# An antibody Fv against an XRE family transcriptional regulator

The surface that this Fv covers on its target, an XRE family transcriptional regulator, combines loops and helices. Nonpolar side chains from near both ends of the target sequence form a patch, bordered by polar and charged groups. All structures and effects described here are computed, with each effect based on a structure prediction model's rating of the interface.

Target sequence: MQSVPPLKLSAARNNAGLTQKEAAEKLGISYQTLSQYERNPSGVKLGMLQKMSELYGIPIEFIFFK

Starting design: VH: EVKLVESGGGLVKLGGSLKLSCAASGFTYNHDLISWVRQTPEKRLELVAAIDLLNDKIYYPDTVKGLFTISRDNAKNTLYLQMSRLKSEDTALYYCTRDSIYTSSSRFKSYWGQGTSVTVSS VL: DIVLTQSTSSLSASLGDRVTITCRASQDVYPFLSWYQQRPDGTVKLLIYYTIFLASGVPSRFSGSGSGTDYSLTITNLEQEDIATYFCQQSRGKFYLTFGGGTKLEIK

Modelled complex:
Amino acid sequence: MQSVPPLKLSAARNNAGLTQKEAAEKLGISYQTLSQYERNPSGVKLGMLQKMSELYGIPIEFIFFK
Amino acid sequence: EVKLVESGGGLVKLGGSLKLSCAASGFTYNHDLISWVRQTPEKRLELVAAIDLLNDKIYYPDTVKGLFTISRDNAKNTLYLQMSRLKSEDTALYYCTRDSIYTSSSRFKSYWGQGTSVTVSS
Amino acid sequence: DIVLTQSTSSLSASLGDRVTITCRASQDVYPFLSWYQQRPDGTVKLLIYYTIFLASGVPSRFSGSGSGTDYSLTITNLEQEDIATYFCQQSRGKFYLTFGGGTKLEIK
Repeated sequence: MQSVPPLKLSAARNNAGLTQKEAAEKLGISYQTLSQYERNPSGVKLGMLQKMSELYGIPIEFIFFK
Repeated sequence: EVKLVESGGGLVKLGGSLKLSCAASGFTYNHDLISWVRQTPEKRLELVAAIDLLNDKIYYPDTVKGLFTISRDNAKNTLYLQMSRLKSEDTALYYCTRDSIYTSSSRFKSYWGQGTSVTVSS
Repeated sequence: DIVLTQSTSSLSASLGDRVTITCRASQDVYPFLSWYQQRPDGTVKLLIYYTIFLASGVPSRFSGSGSGTDYSLTITNLEQEDIATYFCQQSRGKFYLTFGGGTKLEIK
């Protein structure tokens, strides 16, 4: 995997043109859960990051937090 | 394979109207962003309309808002650009583009048609 | 609007050369910067997306780099088929696409 500076999850969602409500519905979670993920991305599990990468149309490398 | 064929360009008088078509084949579902991009005689590229096929969210830059309208016919897999009150600055080669958005970097593709020419005469 | 400036409008180089084309954005667009090739016949092809990723079918002698407001496209081992005009394009905000003015590459 090519190492890149990460983006905020909210920036990736906004670039995809999705509101928190729209994104949460498509990810199968509550928008409160998505809001928590956006505030504290280091706790987001890889499976959810993969779903976000798919939904937002951005390579996972940009949203992978170490 | 995605192919895009634009049509409907031509010579039109100031203040006139034209309707451009973008026929697509090799459909890539959901996350596609389809755009109309024009290239002016000065070779500058400008977005004039975009639609997200997943959400039907549409964007027009201020320069054409209220003058151009994007629409689609899903049965024909065709998008349209209705242009109204045409001005000399609307003279350009009009491209239809389709961005296929997927979950990995290896799947991102951007397809451009060959363009259809619009000339607005005084 | 986000303005993209390609300060060099025309560039001449020899076959086999390394060339670098630059693009400056009026604000931070990272990583939403792409590069397109427009051939003399008008055909447009994506080369680089998200600053660094090579599009399918594009030779590895093309590469992209940059961050913040400063971006570059590098072509190594220049070939005759690389005669084209190169445009940068930003997609921050998905629908808010703007393009640089282009850099025409000529082989001398």

Numbering runs sequentially along each chain, and binder residues are labelled heavy or light.

## The charged edge

Heavy K57 in CDR-H2 forms a salt bridge with target E22 and a hydrogen bond to the target G17 backbone. The substitution heavy K57->D is predicted to destabilize the complex. No reliable pose emerges, plausibly because aspartate cannot donate that hydrogen bond and repels the glutamate.

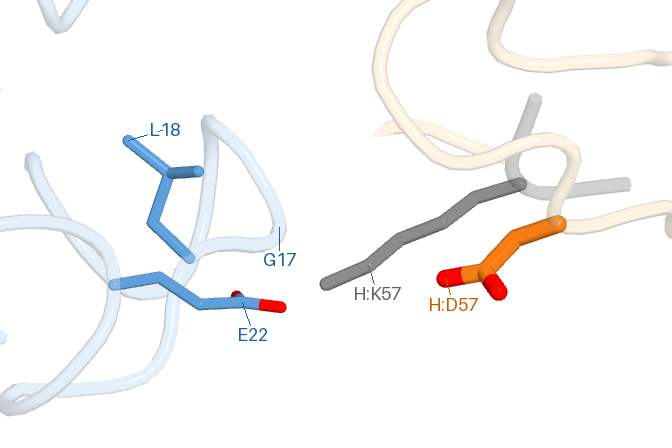
Heavy K57->D is shown near target G17, L18 and E22, with the old side chain gray, the new one orange and target residues blue. Only one of the repeated predictions is pictured each time, with dashes for its possible hydrogen bonds; the discussion ignores those that don't recur across predictions.

## The nonpolar patch and its borders

Light Y30->R replaces a CDR-L1 tyrosine that rests on target P5 and F62. Predicted stability is essentially unchanged. The arginine only grazes target P5 and L7, suggesting that the ring's contacts are dispensable.

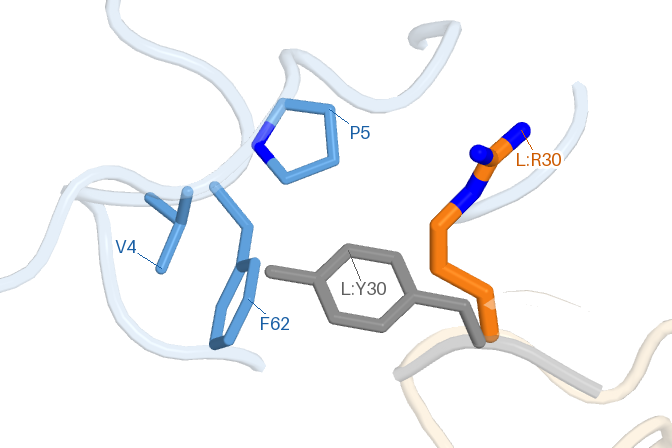
Light Y30->R is shown with target V4, P5 and F62.

In CDR-H3, heavy I101 lies against target G57. Heavy I101->Y is predicted to neither stabilize nor destabilize the complex. Tyrosine keeps the same contact, which may be why it is tolerated. Elsewhere, heavy H31 gains a hydrogen bond to the target E54 backbone and heavy L54 meets target L18, without evident benefit.

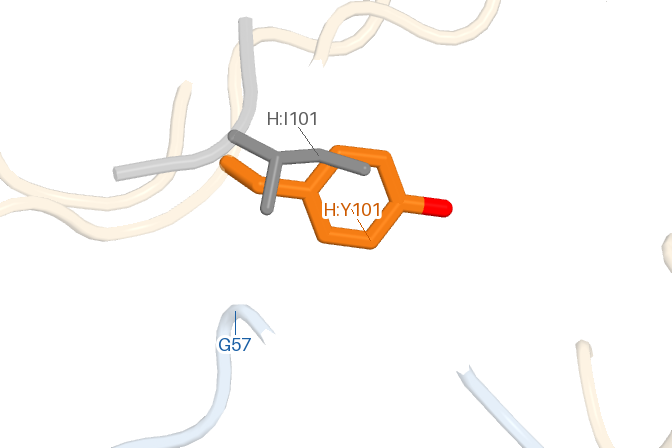
Heavy I101->Y is shown beside target G57.

Light Y50 in CDR-L2 hydrogen-bonds to the target G57 backbone and contacts target I58, P59 and F62. With light Y50->L, modelled stability holds steady. The pose shifts, and leucine retains target P59 and F62, while light F53 gains target V4 and light Y30 loses target F62. The tyrosine's hydrogen bond appears unnecessary.

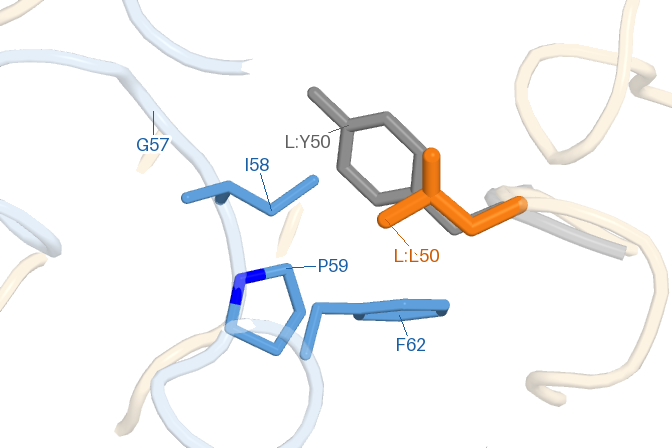
Light Y50->L is shown with target G57, I58, P59 and F62.

Light I52->R alters a CDR-L2 residue that leans on target Q2. The predicted effect is neutral. Arginine brushes target V4 and F62, and light Y30 trades target P5 for V4. This position may be exposed enough to accommodate a charge.

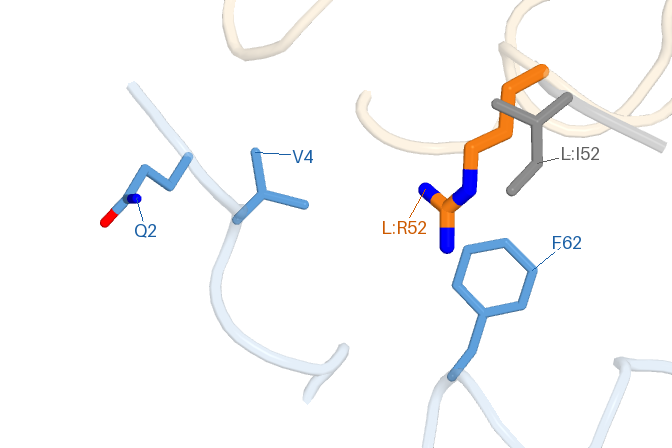
Light I52->R is shown with target Q2, V4 and F62.

The next variant pairs light Y30->R with light F32->L. The tyrosine contacts target P5 and F62, and the phenylalanine contacts target L7, N15 and I58. Together the substitutions are predicted to destabilize the complex, and the binder cannot be placed with confidence. Since the arginine alone is tolerated, losing the phenylalanine ring probably matters, either by itself or in combination.

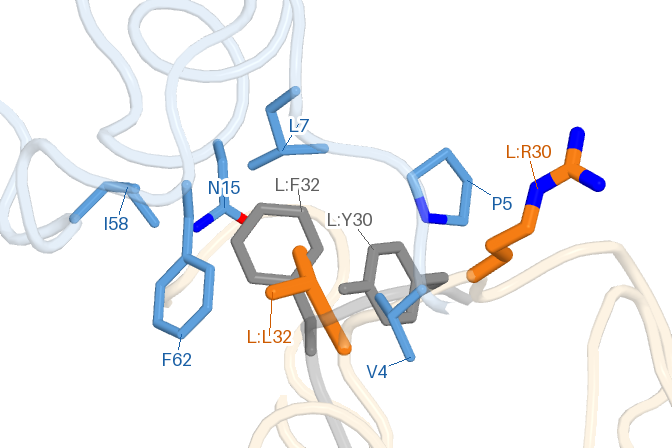
Light Y30->R and F32->L are shown with target V4, P5, L7, N15, I58 and F62.

Heavy S105->N changes a CDR-H3 serine that sits against target P59. The complex is predicted to be about as stable as before. Asparagine finds no lasting partner, so the serine's contact likely contributes little.

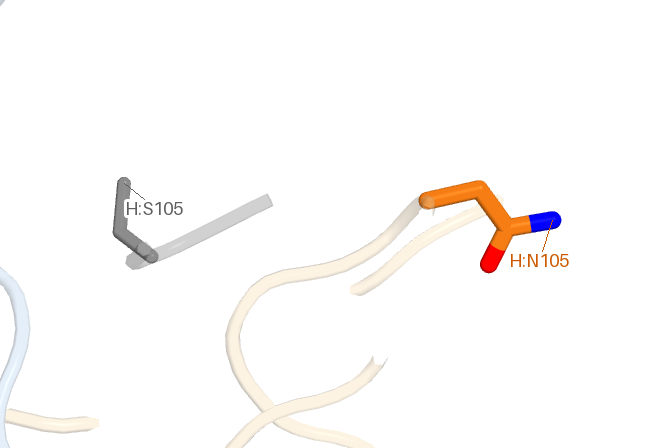
Heavy S105->N is shown with the old binder laid onto the new pose and no target residue close enough to draw.

Heavy H31->R and light F32->W come together. The CDR-H1 histidine skims target E54, while the phenylalanine covers target L7, N15 and I58. No appreciable change in stability is predicted. Arginine remains marginal, and tryptophan keeps the old ring's partners and adds target A12, consistent with a site that suits aromatic side chains.

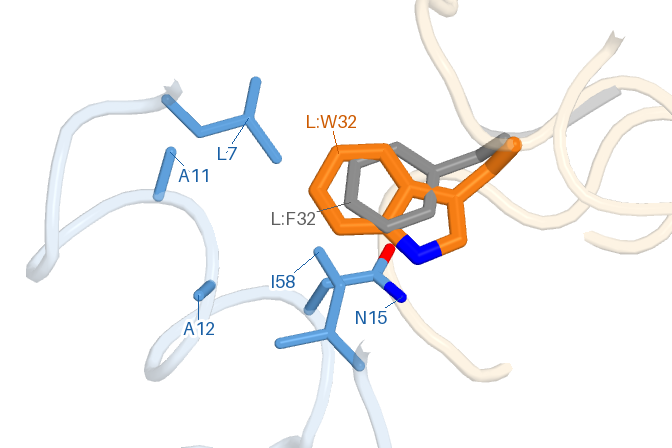
Light F32->W is shown with target L7, A11, A12, N15 and I58.

Heavy T103 in CDR-H3 rests against target E54. Heavy T103->N leaves predicted stability level. Asparagine scarcely reaches that glutamate, and light Y30 loses target F62, so neither contact seems important in this pose.

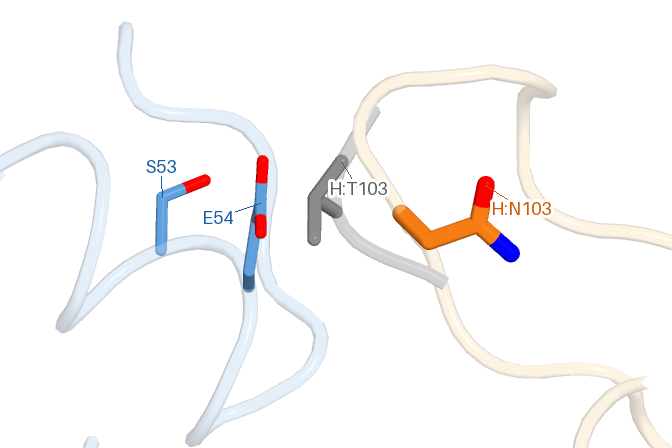
Heavy T103->N is shown with target S53 and E54.

Light Y30->T and light Y50->D replace two tyrosines, the first on target P5 and F62, the second on target G57, I58, P59 and F62. This pair is predicted to destabilize the complex, leaving the pose uncertain. Each ring can be replaced singly, so the cost may come from losing both or from placing aspartate against nonpolar surface.

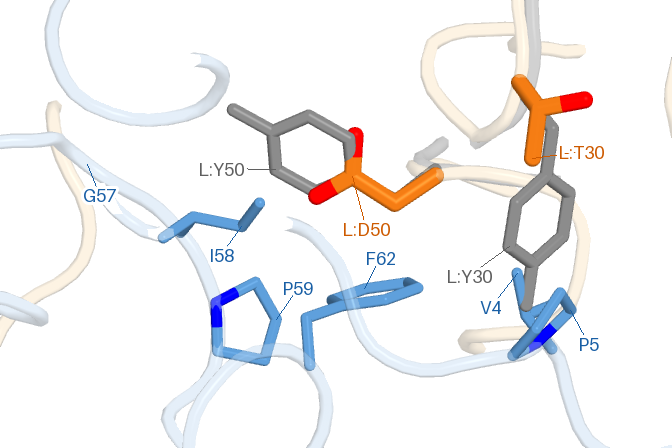
Light Y30->T and Y50->D are shown with target V4, P5, G57, I58, P59 and F62.

## The CDR-H2 rim

Heavy N55 makes only glancing contact with target L18 and K26. Heavy N55->G has no clear effect on computed stability. Glycine makes no persistent contact, suggesting that the side chain adds little here. The starting design remains the best design so far.

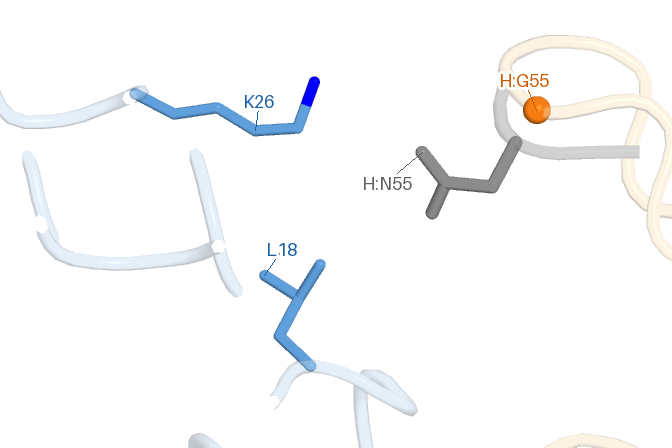
Heavy N55->G is shown with target L18 and K26.

## The target's N-terminal loop and neighbouring surface

Light P31 in CDR-L1 touches target L7 and F62. Light P31->I is predicted to stabilize the complex and is carried forward. Isoleucine keeps both partners in a shifted pose, while light Y30 moves from target P5 and F62 to L7. The larger branched side chain may fill the patch better, and removing proline may let the loop adjust.

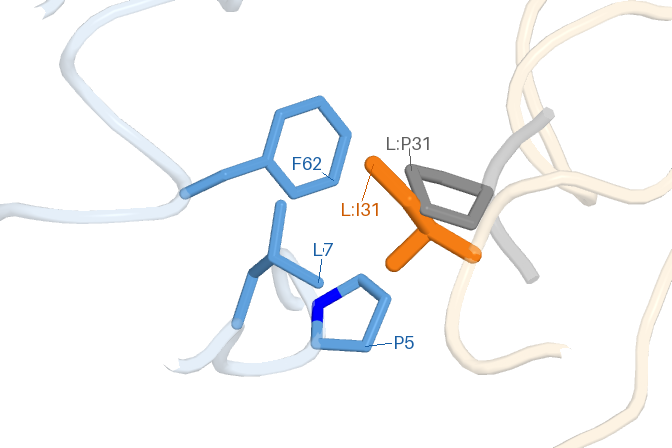
Light P31->I is shown with target P5, L7 and F62.

On this background, light Y30->L is combined with light T51->I. The tyrosine now lies on target L7, and the CDR-L2 threonine has no regular partner. The pair is predicted to stabilize the complex greatly, and both join the best design so far. Leucine keeps target L7, and isoleucine reaches target V4. Heavy T103 gains target G57, I58 and P59 as light Y50 releases them, hydrogen bond included. Broader nonpolar coverage is a plausible cause, although neither substitution can be credited alone.

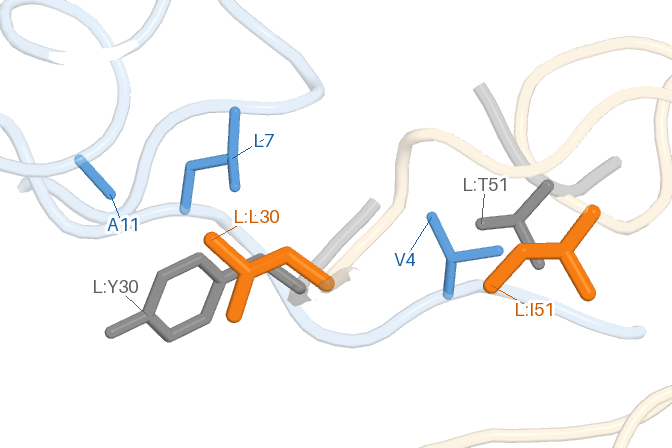
Light Y30->L and T51->I are shown with target V4, L7 and A11.

Heavy L54->F accompanies light I31->V. The CDR-H2 leucine grazes target L55, while the isoleucine now spans target V4, L7 and F62. The variant is predicted to destabilize the complex and is dropped. Phenylalanine stays peripheral, and valine retains only target V4. Heavy H31 gains contacts with target G57 and the E54 backbone, but heavy I101 loses target G57 and light K94 loses target A16. Valine's shorter reach may be responsible, though it is not tested separately.

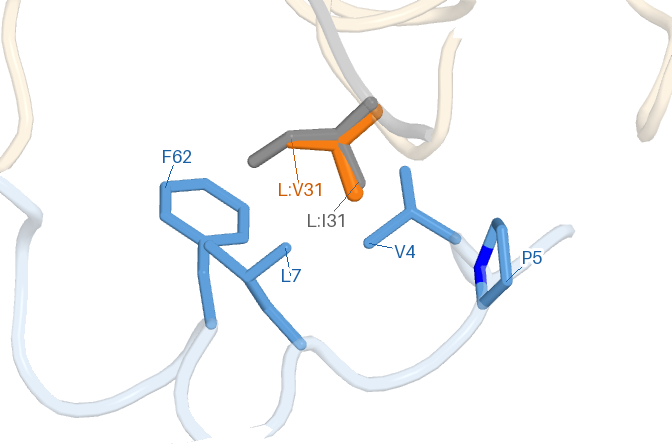
Light I31->V is shown with target V4, P5, L7 and F62.

Heavy S106 in CDR-H3 touches target P59 and hydrogen-bonds to target E61, while light I51 sits on target V4. Combining heavy S106->E with light I51->W is predicted to destabilize the complex severely. In the shifted pose, glutamate has no steady partner and tryptophan lies on target F62. Light Y50 regains target I58, but heavy T103 loses target G57, I58 and P59. Repulsion from target E61, the tryptophan's bulk, or both could be at work.

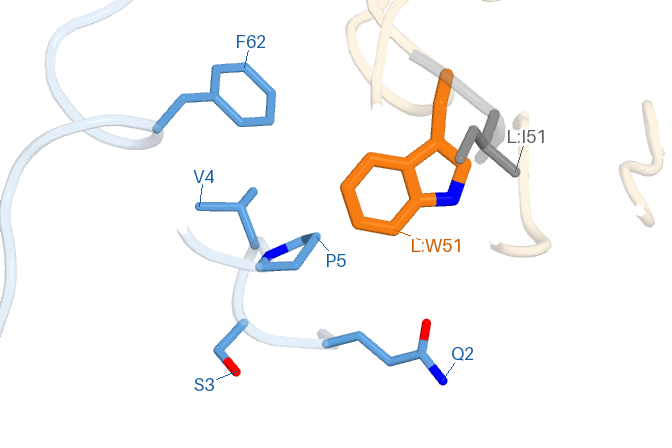
Light I51->W is shown with target Q2, S3, V4, P5 and F62.

## CDR-H1 and CDR-L3

Heavy Y29->L replaces a CDR-H1 residue with no sustained target contact. The prediction is a large destabilization of the complex. Leucine also stays off the target, yet heavy T103 loses target G57, I58 and P59. Direct contacts do not explain this result; the tyrosine may support the neighbouring loops.

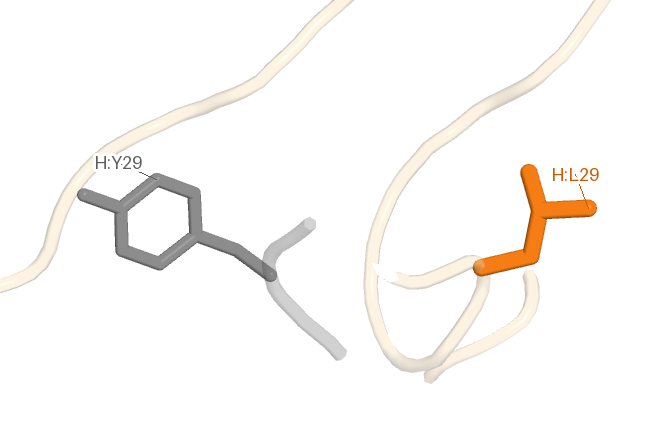
Heavy Y29->L is shown with the old binder superposed on the new pose and no target residue near enough to draw.

Light G93 in CDR-L3 hydrogen-bonds through its backbone to target N15. Light G93->Q is predicted to stabilize the complex substantially and is kept. Glutamine itself only skims target N14 and N15. However, the backbones of light S91 and R92 gain hydrogen bonds to target N15, while light K94 stops packing against it. Replacing flexible glycine may favor a loop shape that presents these backbone groups.

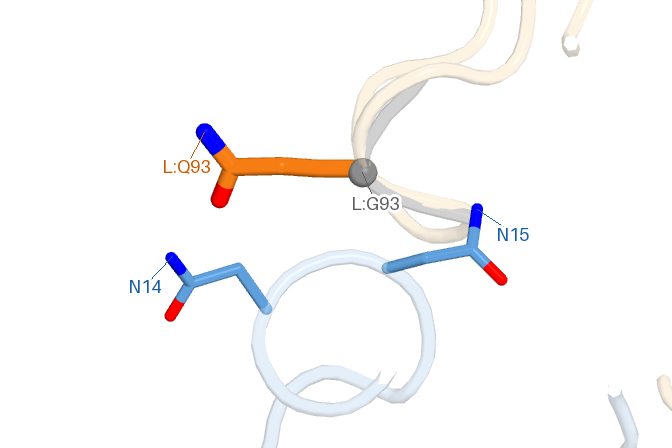
Light G93->Q is shown with target N14 and N15.

## The whole interface

The best design overall carries light Y30->L, P31->I, T51->I and G93->Q. Its interface is confidently modelled, and its complex is predicted to be far more stable than the starting one.

Final design: VH: EVKLVESGGGLVKLGGSLKLSCAASGFTYNHDLISWVRQTPEKRLELVAAIDLLNDKIYYPDTVKGLFTISRDNAKNTLYLQMSRLKSEDTALYYCTRDSIYTSSSRFKSYWGQGTSVTVSS VL: DIVLTQSTSSLSASLGDRVTITCRASQDVLIFLSWYQQRPDGTVKLLIYYIIFLASGVPSRFSGSGSGTDYSLTITNLEQEDIATYFCQQSRQKFYLTFGGGTKLEIK

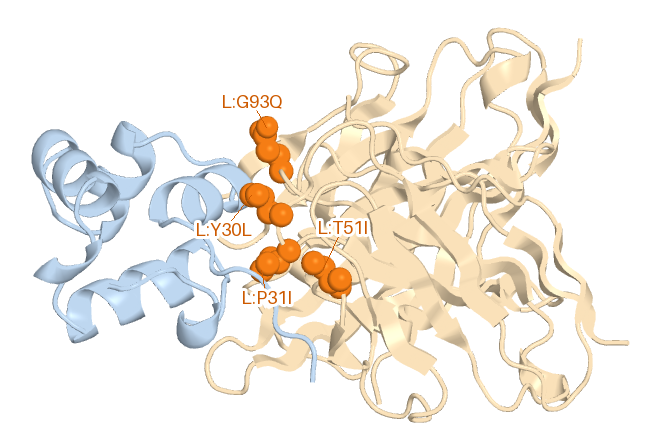
The final complex is shown with the target pale blue, the binder pale orange and side chains that differ from the start as orange spheres.

The predictions favor nonpolar coverage of target V4, L7, I58 and F62. Isoleucine at light 31 has the most direct support, alongside leucine at light 30 paired with isoleucine at light 51, and an aromatic ring at light 32. Around this patch, they favor lysine at heavy 57 opposite target E22, and glutamine at light 93 with the CDR-L3 backbone bonded to target N15. The best models also place heavy T103 against target G57, I58 and P59, keep the small hydrogen-bonding heavy S106 beside target E61, and retain heavy Y29 despite its lack of direct contact.

The predictions disfavor aspartate at heavy 57 and leucine at heavy 29. Less certainly, because the evidence comes from paired substitutions, they argue against smaller side chains in place of light I31 or F32, acidic residues at light 50 or heavy 106, and tryptophan at light 51.